# Review of nanobody variants against restriction endonuclease subunit S

The target was restriction endonuclease subunit S from Pseudomonadota, or possibly one domain of it. The site lay mainly on strands and an adjoining loop, where hydrophobic side chains sat among charged ones.

Target sequence: MVYPKLRFPQFKDCEGWRVVRISDLLVEKKRPVKLENETEYCLVTVKRRHGGITLREVAKGKEIKVQSQFRVFTDDFLISKRQIVHCACGVLPEELDGSIVSNEYSVLNAKENVNITFFNYFCHQPIVEKSFLDCSSGIVIEKMLFKLDEWMKQEFYFPKNPKEQQAIADCLSSLDKLINEENEQIGRLKDHKKGLMQQLFPNI

Starting nanobody (VHH): QLQLVESGGGLVQAGGSMRLSCAASGSIRKVLMGWHRQAPGKQRELVAAIISALPYYDDSVKGRFTISRDNTKNTVYLQMNSLKVEDTAVYYCARIVPGDPVKVYWGQGTQVTVSS

A model of the two together, with the target as the first chain:
Amino acid sequence: MVYPKLRFPQFKDCEGWRVVRISDLLVEKKRPVKLENETEYCLVTVKRRHGGITLREVAKGKEIKVQSQFRVFTDDFLISKRQIVHCACGVLPEELDGSIVSNEYSVLNAKENVNITFFNYFCHQPIVEKSFLDCSSGIVIEKMLFKLDEWMKQEFYFPKNPKEQQAIADCLSSLDKLINEENEQIGRLKDHKKGLMQQLFPNI
Amino acid sequence: QLQLVESGGGLVQAGGSMRLSCAASGSIRKVLMGWHRQAPGKQRELVAAIISALPYYDDSVKGRFTISRDNTKNTVYLQMNSLKVEDTAVYYCARIVPGDPVKVYWGQGTQVTVSS
């Protein structure tokens, strides 16, 4: 049992973090989808370096080359089997509820008393990131394949109290929201600058 | 019932810039928003989409177009730089609702014409 260096006052006297297996925290979900030729589907991608999950494509079933597809919902935790060594994992946002992924992804869901938003931040720890590599096999990093069943046996210190999980998640997500807003503003300013460069200088 | 109204289109010289705006009648928080375009004689195609701060871009516009949003104004923007004649199209703001099936709610469209 270990204690964090910084702890919210309301948890100061609570039990420390205990060793748990990933399989005590998450369960794999498989929800096969039969693709219909004329039905449109949203396909998603999980960005490297905890970059989040975004839309990859909207396509009709007949346009999707990989037929083995699985439904994903809000708060599913997705792992890219080939890209997890670059930390391509994340929580499916509400905006992408009901999307599909191929078998290139592991789809997991939180068990009782596990906050998935906290778990996502928990995966940012260097020791957890190392476990992604340790539970992958291959000759070169670009061709490694994640072994979910091995990773599910990995053990980490974890706070059992869901209220503490939520408090940590709220704190970190509030900072991420501020960071994202600043990044959006920076992007808009860069584009406006590019536009002004094109308009302020004559063009032949 | 979310209504979408595009503005900012018009005529621009090749190499120029233009910003499109899409005003929504309600909150766009936690809503997947996008821009599509339809050139004459072609199918409507997704150009860009945005979830919170995470953009998606079609390969044909990467590095030239930027999608952004202002949740306080319920507005989505498409900044278009280094415009080419092949960017000429009607541009549609869209709300994309993933699911089974996907639903897309369109605005009326705004014409963008890029002259050589």

Residues are numbered sequentially along each chain, without an antibody numbering scheme. Every structure and every effect on binding described here came from computation, and none was measured.

In the starting binder, Lys30 of CDR1 rested against target Glu95, and Arg29 lay near the like charge of target Lys177. In CDR2, Ile51 contacted target Glu95 and Leu96, Leu54 met target Gly52 and Thr54, and Tyr56 lay on target Leu55 and Arg56. In CDR3, Pro98 sat against target Cys42, Glu95 and Leu96, and Asp100 formed a salt bridge with target Arg71. Binder Val102 lay along target Glu40 to Cys42, sharing a backbone hydrogen bond with Glu40.

Each design was made from, and compared with, the best design up to that point, called the parent.

Design 1. The change p.Ile51Leu in CDR2 decreased predicted affinity, and the starting sequence remained the parent. Isoleucine had rested against target Glu95 and Leu96, but the leucine variant could not be placed reliably on the target. The two side chains share size and hydrophobicity, so their different branching may have mattered, although there were no new contacts to confirm this.

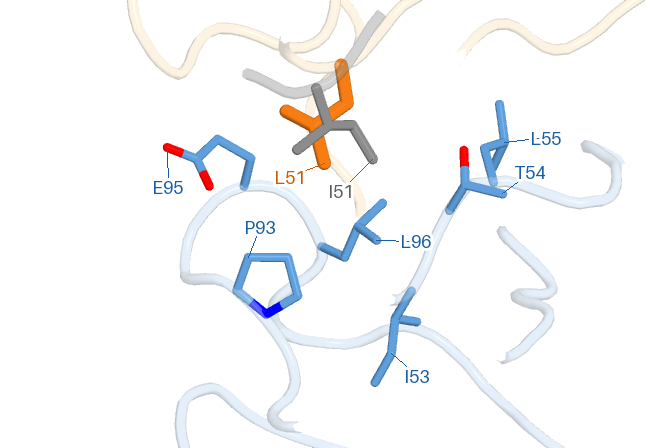
The p.Ile51Leu change, with the old side chain in gray, the new one in orange and target residues, including Ile53, Glu95 and Leu96, in blue. Throughout, dashed lines are the polar contacts of just the one model drawn; the text goes by what most predictions agree on, which may be fewer bonds.

Design 2. With p.Lys30Trp/p.Val31Tyr/p.Asp100Trp, the modelled interaction got weaker, and the set was dropped. In the parent, Lys30 lay against target Glu95, Val31 only grazed it, and Asp100 paired with target Arg71. Three bulky aromatics arrived and two charges left together, and no dependable binding geometry emerged. The loss could not be assigned to any one change.

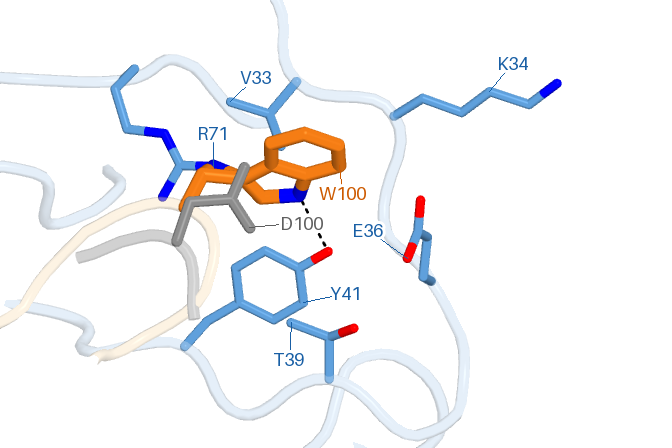
The p.Asp100Trp change, shown with target residues including Thr39, Tyr41 and Arg71.

Design 3. Predicted affinity increased greatly with p.Ile51Asn, and this design became the parent. Asparagine kept the contact with target Glu95, gave up the one with Leu96, and formed a hydrogen bond to the backbone of target Ile53. Nearby, binder Leu32 settled against target Leu96, and binder Ser52 bonded to target Glu95 through both backbone and side chain. An amide can satisfy a backbone polar group as a hydrocarbon cannot, which probably contributed alongside the improved fit of its neighbours.

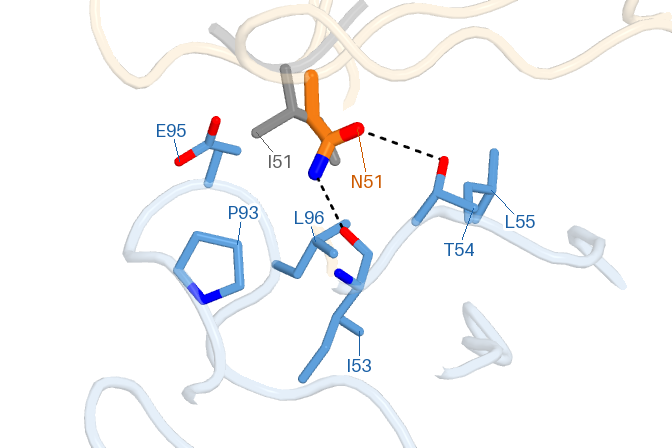
The p.Ile51Asn change among target Ile53, Thr54, Glu95 and Leu96.

Design 4. In CDR3, p.Gly99Thr weakened the modelled interaction and was not kept. Glycine had been in marginal contact with target Glu40, Arg71, Asp97 and Gly98, whereas threonine brushed only Arg71. Such light contacts explained little, but a side chain branched at its beta carbon may have suited this part of the loop poorly.

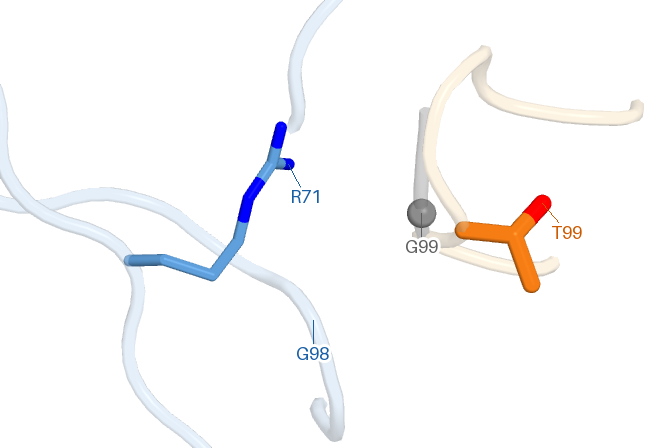
The p.Gly99Thr change beside target Arg71 and Gly98.

Design 5. The CDR1 change p.Leu32Ile caused a large decrease in predicted affinity, so leucine stayed. Leucine had lain against target Leu96, and isoleucine reached both Glu95 and Leu96, so the contacts did not account for the loss. One possibility was that branching closer to the backbone disturbed the shape of CDR1.

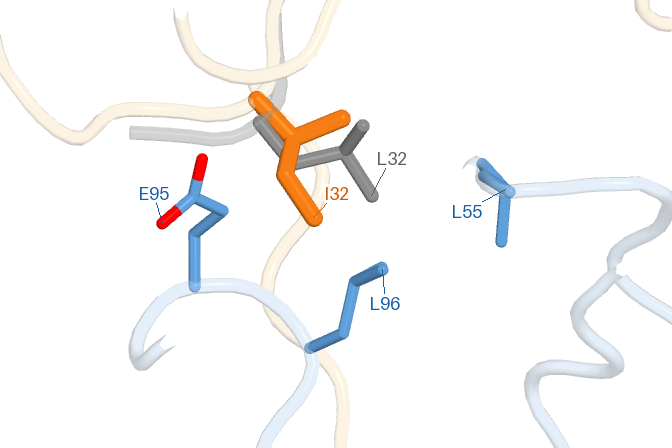
The p.Leu32Ile change with target Leu55, Glu95 and Leu96.

Design 6. After p.Ser52Pro in CDR2, the modelled interaction was weaker, and the parent stood. Proline still touched target Glu95 but lost serine's hydrogen bonds to it, as expected of a residue with neither a hydroxyl nor a backbone NH. Binder Leu32 gained contact with that glutamate and binder Asn51 gained a hydrogen bond to it, apparently without making up the difference.

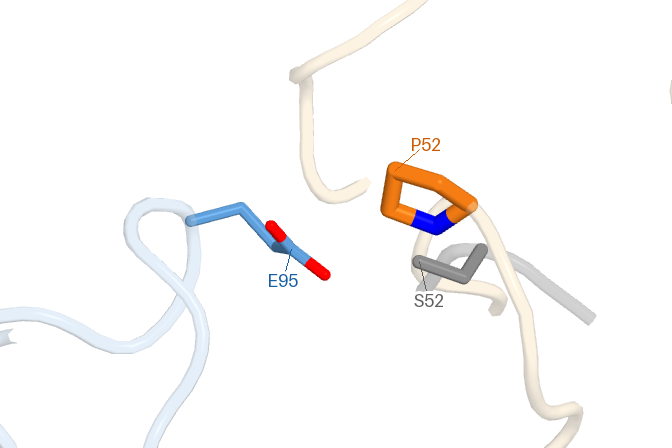
The p.Ser52Pro change next to target Glu95.

Design 7. The change p.Gly99Ser left predicted affinity about the same and was not adopted. Serine stayed in light contact with target Glu40 and Arg71, while glycine's faint contacts with target Asp97 and Gly98 disappeared. Compared with threonine, this suggested that the position had room for a small, unbranched side chain but gained nothing from it.

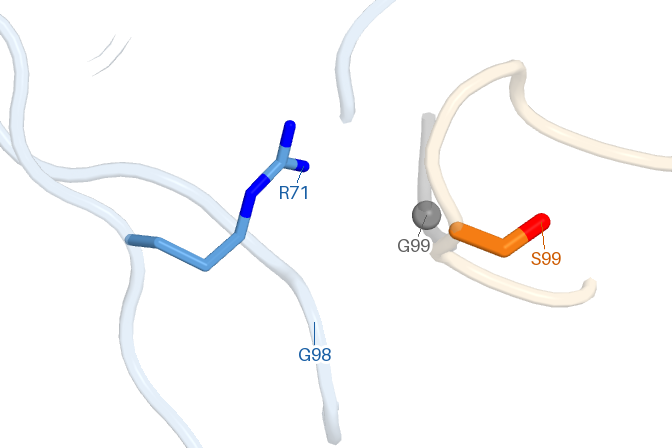
The p.Gly99Ser change beside target Arg71 and Gly98.

Design 8. With p.Asp100Asn in CDR3, the modelled interaction was essentially unchanged, and the parent was retained. Asparagine, similar in shape to aspartate but neutral, still lay against target Arg71 without forming the salt bridge. The charge pair therefore seemed to add little, as is common where water competes for surface charges.

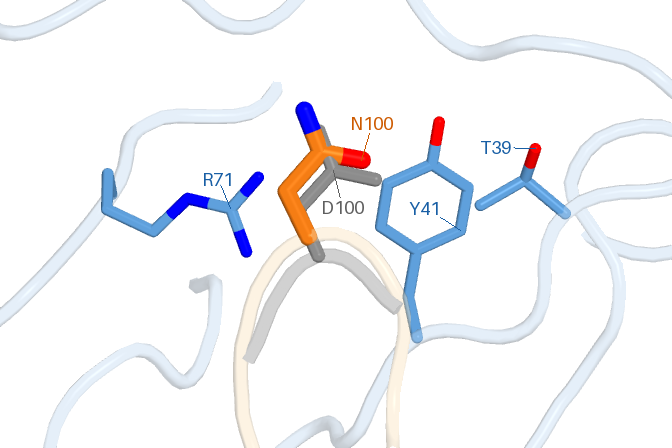
The p.Asp100Asn change with target Thr39, Tyr41 and Arg71.

Design 9. The CDR3 change p.Pro98Leu made the modelled interaction much weaker and was discarded. Proline had fitted against target Cys42, Glu95 and Leu96, whereas the leucine variant had no trustworthy placement. Proline's ring offers a compact nonpolar surface and restrains the backbone, and losing either property could have been responsible.

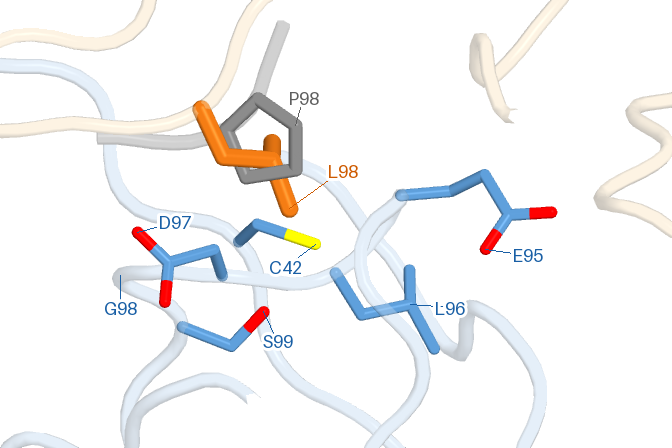
The p.Pro98Leu change with target Cys42 and the stretch from Glu95 to Ser99.

Design 10. Predicted affinity held roughly steady with p.Pro55Gly in CDR2, which was not carried forward. Proline had only skimmed target Thr54, and glycine skimmed Lys47 and Thr54. Elsewhere, binder Asp100 lost its close packing against target Arg71. Unlike Pro98, this binder proline appeared to supply little that the interface depended on.

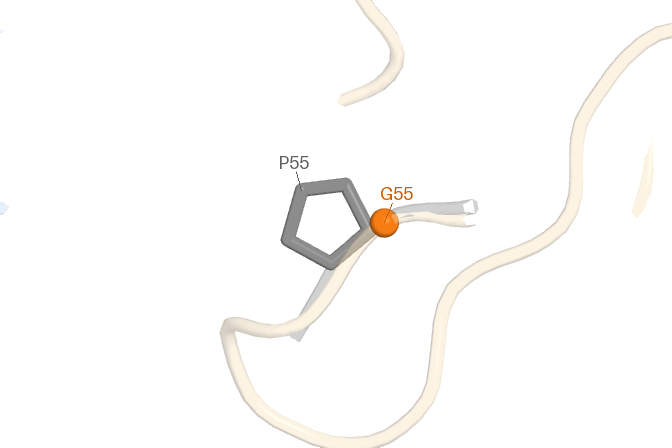
The p.Pro55Gly change, with no target residue near enough to be drawn.

Design 11. The change p.Asn51Gly lowered predicted affinity, so asparagine was kept. Removing the side chain removed the hydrogen bond to the backbone of target Ile53 and left only a faint contact with Glu95. Binder Leu54 also came away from target Gly52, although binder Leu32 gained contact with target Glu95. Together with the isoleucine and leucine variants, this suggested that the amide itself was useful, beyond any relief from hydrophobic bulk.

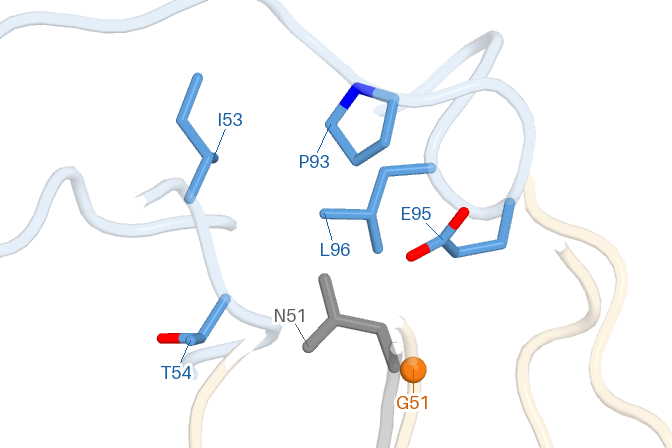
The p.Asn51Gly change among target Ile53, Thr54, Pro93 and Glu95.

Design 12. With p.Leu32Asn, predicted affinity decreased sharply, and the parent stayed in place. The residue's contact shifted from target Leu96 to Glu95. Binder Pro55 gained a backbone hydrogen bond to target Lys47, and binder Ile96 reached target Leu55, but these did not compensate. A polar amide was probably a poor substitute for leucine beside the target's hydrophobic Leu96.

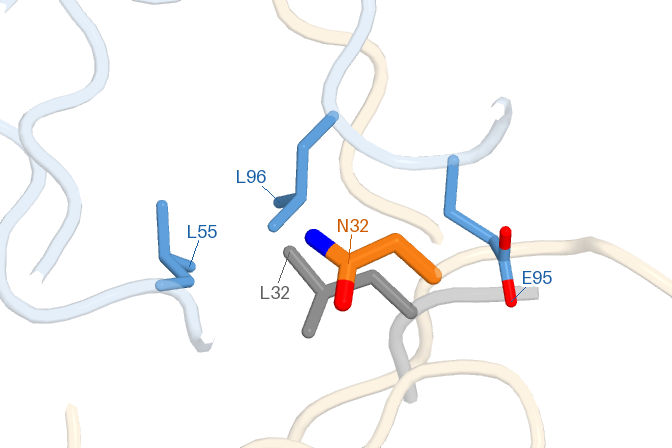
The p.Leu32Asn change with target Leu55, Glu95 and Leu96.

Design 13. On its own, p.Val31Tyr in CDR1 strengthened the modelled interaction, giving a new parent. Tyrosine, like valine, only grazed target Glu95. Binder Ser52 lost its side-chain hydrogen bond to that glutamate, and binder Arg29 was again close to the like charge of target Lys177, so the contacts offered no clear reason for the gain. The same change had been part of design 2, showing that an unfavorable combination can include a change that helps in another setting.

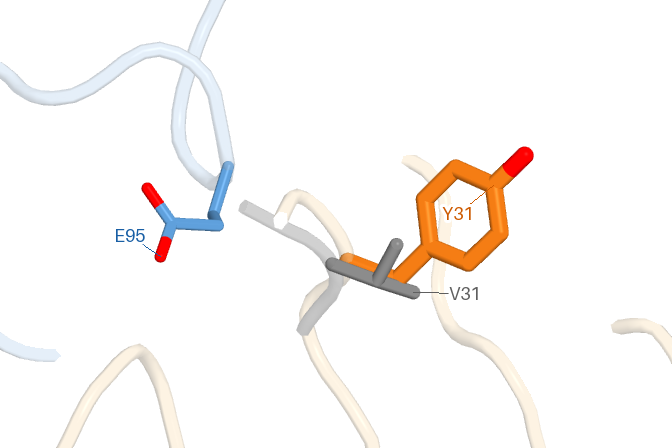
The p.Val31Tyr change next to target Glu95.

Design 14. Repeated on the parent carrying Tyr31, p.Leu32Asn again made the modelled interaction far weaker and was dropped. Leucine in this parent lay against both target Glu95 and Leu96, and the asparagine variant could not be positioned with confidence. With the isoleucine result, this implied that both the nonpolar character and the shape of leucine mattered.

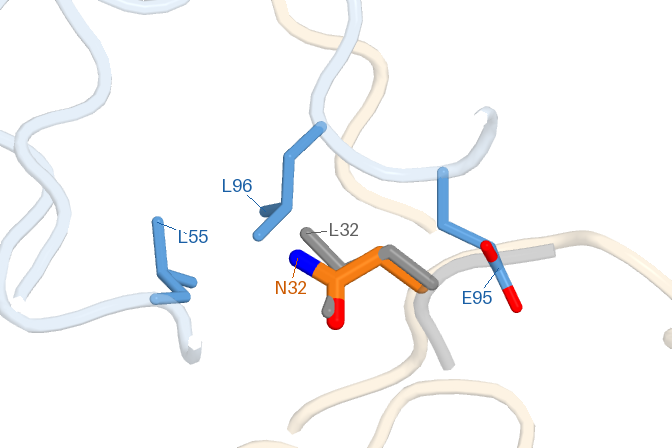
The p.Leu32Asn change beside target Leu55, Glu95 and Leu96.

Design 15. Predicted affinity increased with p.Asp100Gly, which was carried forward. The salt bridge to target Arg71 disappeared, leaving glycine in light contact with target Thr39, Glu40, Tyr41 and Arg71. Next to it, binder Gly99 gained a backbone-to-backbone hydrogen bond with target Gly98. Since removing the charge with asparagine had made no clear difference, the benefit plausibly came from glycine's small size or flexibility letting CDR3 settle against the target.

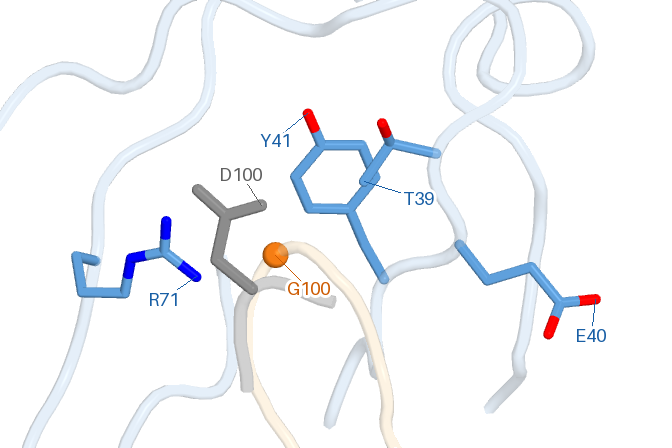
The p.Asp100Gly change with target Thr39, Glu40, Tyr41 and Arg71.

Design 16. The combination p.Lys30Arg/p.Ile96Leu/p.Gly99Ser left the modelled interaction about as strong as before and was not adopted. Binder Lys30 now lay against target Glu94, and arginine added a salt bridge there. Binder position 96 traded a slight contact with target Cys42 for one with Val58, and the backbone hydrogen bond from position 99 moved from target Gly98 to Asp97. Binder Leu32 lost its packing against target Glu95. The changes may have been individually neutral or may have offset one another.

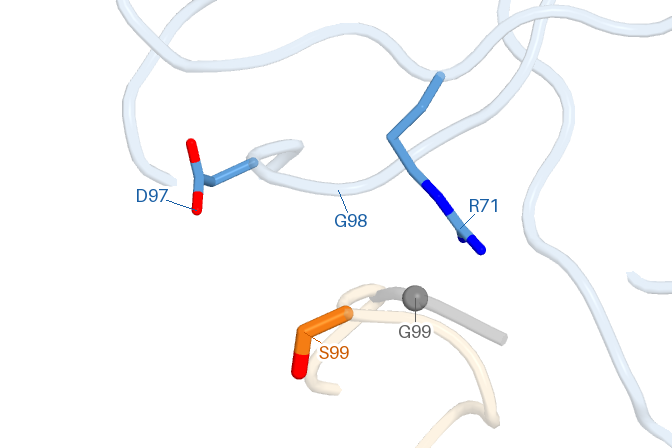
The p.Gly99Ser change from this combination, with target Arg71, Asp97 and Gly98.

Design 17. Made alone on the parent carrying Gly100, p.Gly99Ser had no appreciable effect on predicted affinity, and glycine stayed. The backbone hydrogen bond to target Gly98 was lost, and serine only brushed target Arg71, Asp97 and Gly98. That bond was therefore unlikely to be the whole explanation for the gain in design 15.

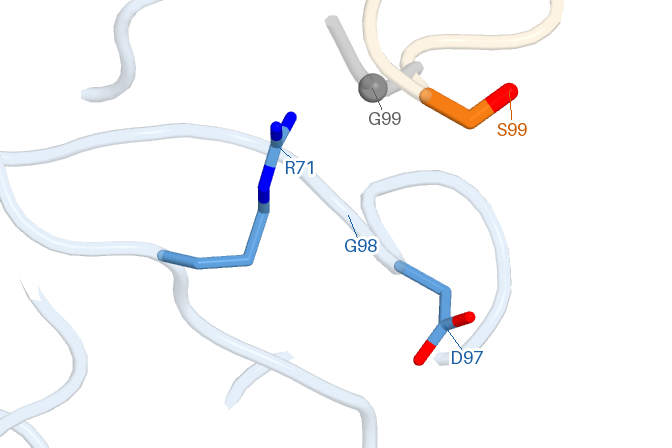
The p.Gly99Ser change beside target Arg71, Asp97 and Gly98.

Design 18. With p.Lys30Gly/p.Ser52Tyr/p.Leu54Gly, the modelled interaction got stronger, and all three changes were kept. Position 30 gave up its contact with target Glu94 and merely grazed Glu95. Tyr52 exchanged serine's backbone hydrogen bond to target Glu95 for packing against target Gly52 and Pro93 and a hydrogen bond to the backbone of target Ile53. Binder Gly54 lost leucine's packing against target Gly52 and Thr54 but kept its backbone bond to Thr54. Elsewhere in the binder, Arg29 gained a salt bridge with target Glu181, Asn51 a hydrogen bond to target Glu95, and Ala53 a backbone hydrogen bond to target Lys47, while Leu32 and Asn51 came away from target Leu96. Removing the leucine side chain may have made room for the tyrosine ring, but no design separated the three changes.

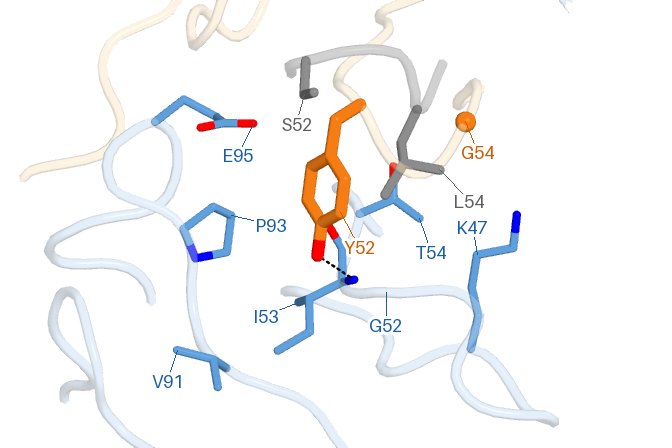
The p.Ser52Tyr/p.Leu54Gly changes among target Lys47, Gly52, Ile53, Thr54, Pro93 and Glu95.

Design 18 was the best of the series. It carried p.Lys30Gly/p.Val31Tyr/p.Ile51Asn/p.Ser52Tyr/p.Leu54Gly/p.Asp100Gly, its predicted affinity was far higher than that of the starting nanobody, and its interface was modelled with confidence.

Final sequence: QLQLVESGGGLVQAGGSMRLSCAASGSIRGYLMGWHRQAPGKQRELVAAINYAGPYYDDSVKGRFTISRDNTKNTVYLQMNSLKVEDTAVYYCARIVPGGPVKVYWGQGTQVTVSS

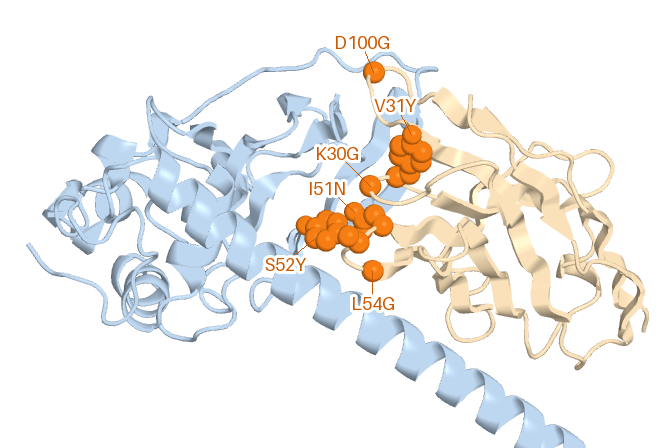
The whole final complex, with the target in pale blue, the binder in pale orange and the side chains that differ from the start as orange spheres.

Against this target, the predictions favored a CDR2 that formed hydrogen bonds along the strand containing target Ile53 and Thr54. Asparagine was the preferred residue tried at binder position 51, where it ultimately bonded to both of these and to target Glu95. Binder Tyr52, which offered a ring for target Gly52 and Pro93, was favored as part of a set with Gly30 and Gly54. The predictions also favored tyrosine at binder position 31, for unclear reasons, glycine at 100, and glycine or serine at 99.

The positions most sensitive in the models were binder Leu32, finally against target Leu55 and Glu95, and binder Pro98, against target Cys42, Glu95 and Leu96. Both appeared to need a nonpolar side chain of a particular shape. Binder Tyr56 and Val102 retained their starting contacts, while in the framework Leu46 lay against target Val58 and Asp70 formed a salt bridge with target Arg188. These four and binder Arg29 were never varied, so their importance remained untested.

The predictions argued against isoleucine or asparagine at binder position 32, aliphatic residues or glycine at 51, proline at 52, leucine at 98 and threonine at 99. Salt bridges to target Arg71 and Glu94 brought no evident predicted benefit, and the models instead favored well-fitted nonpolar contacts combined with hydrogen bonds from CDR2 to the target's backbone.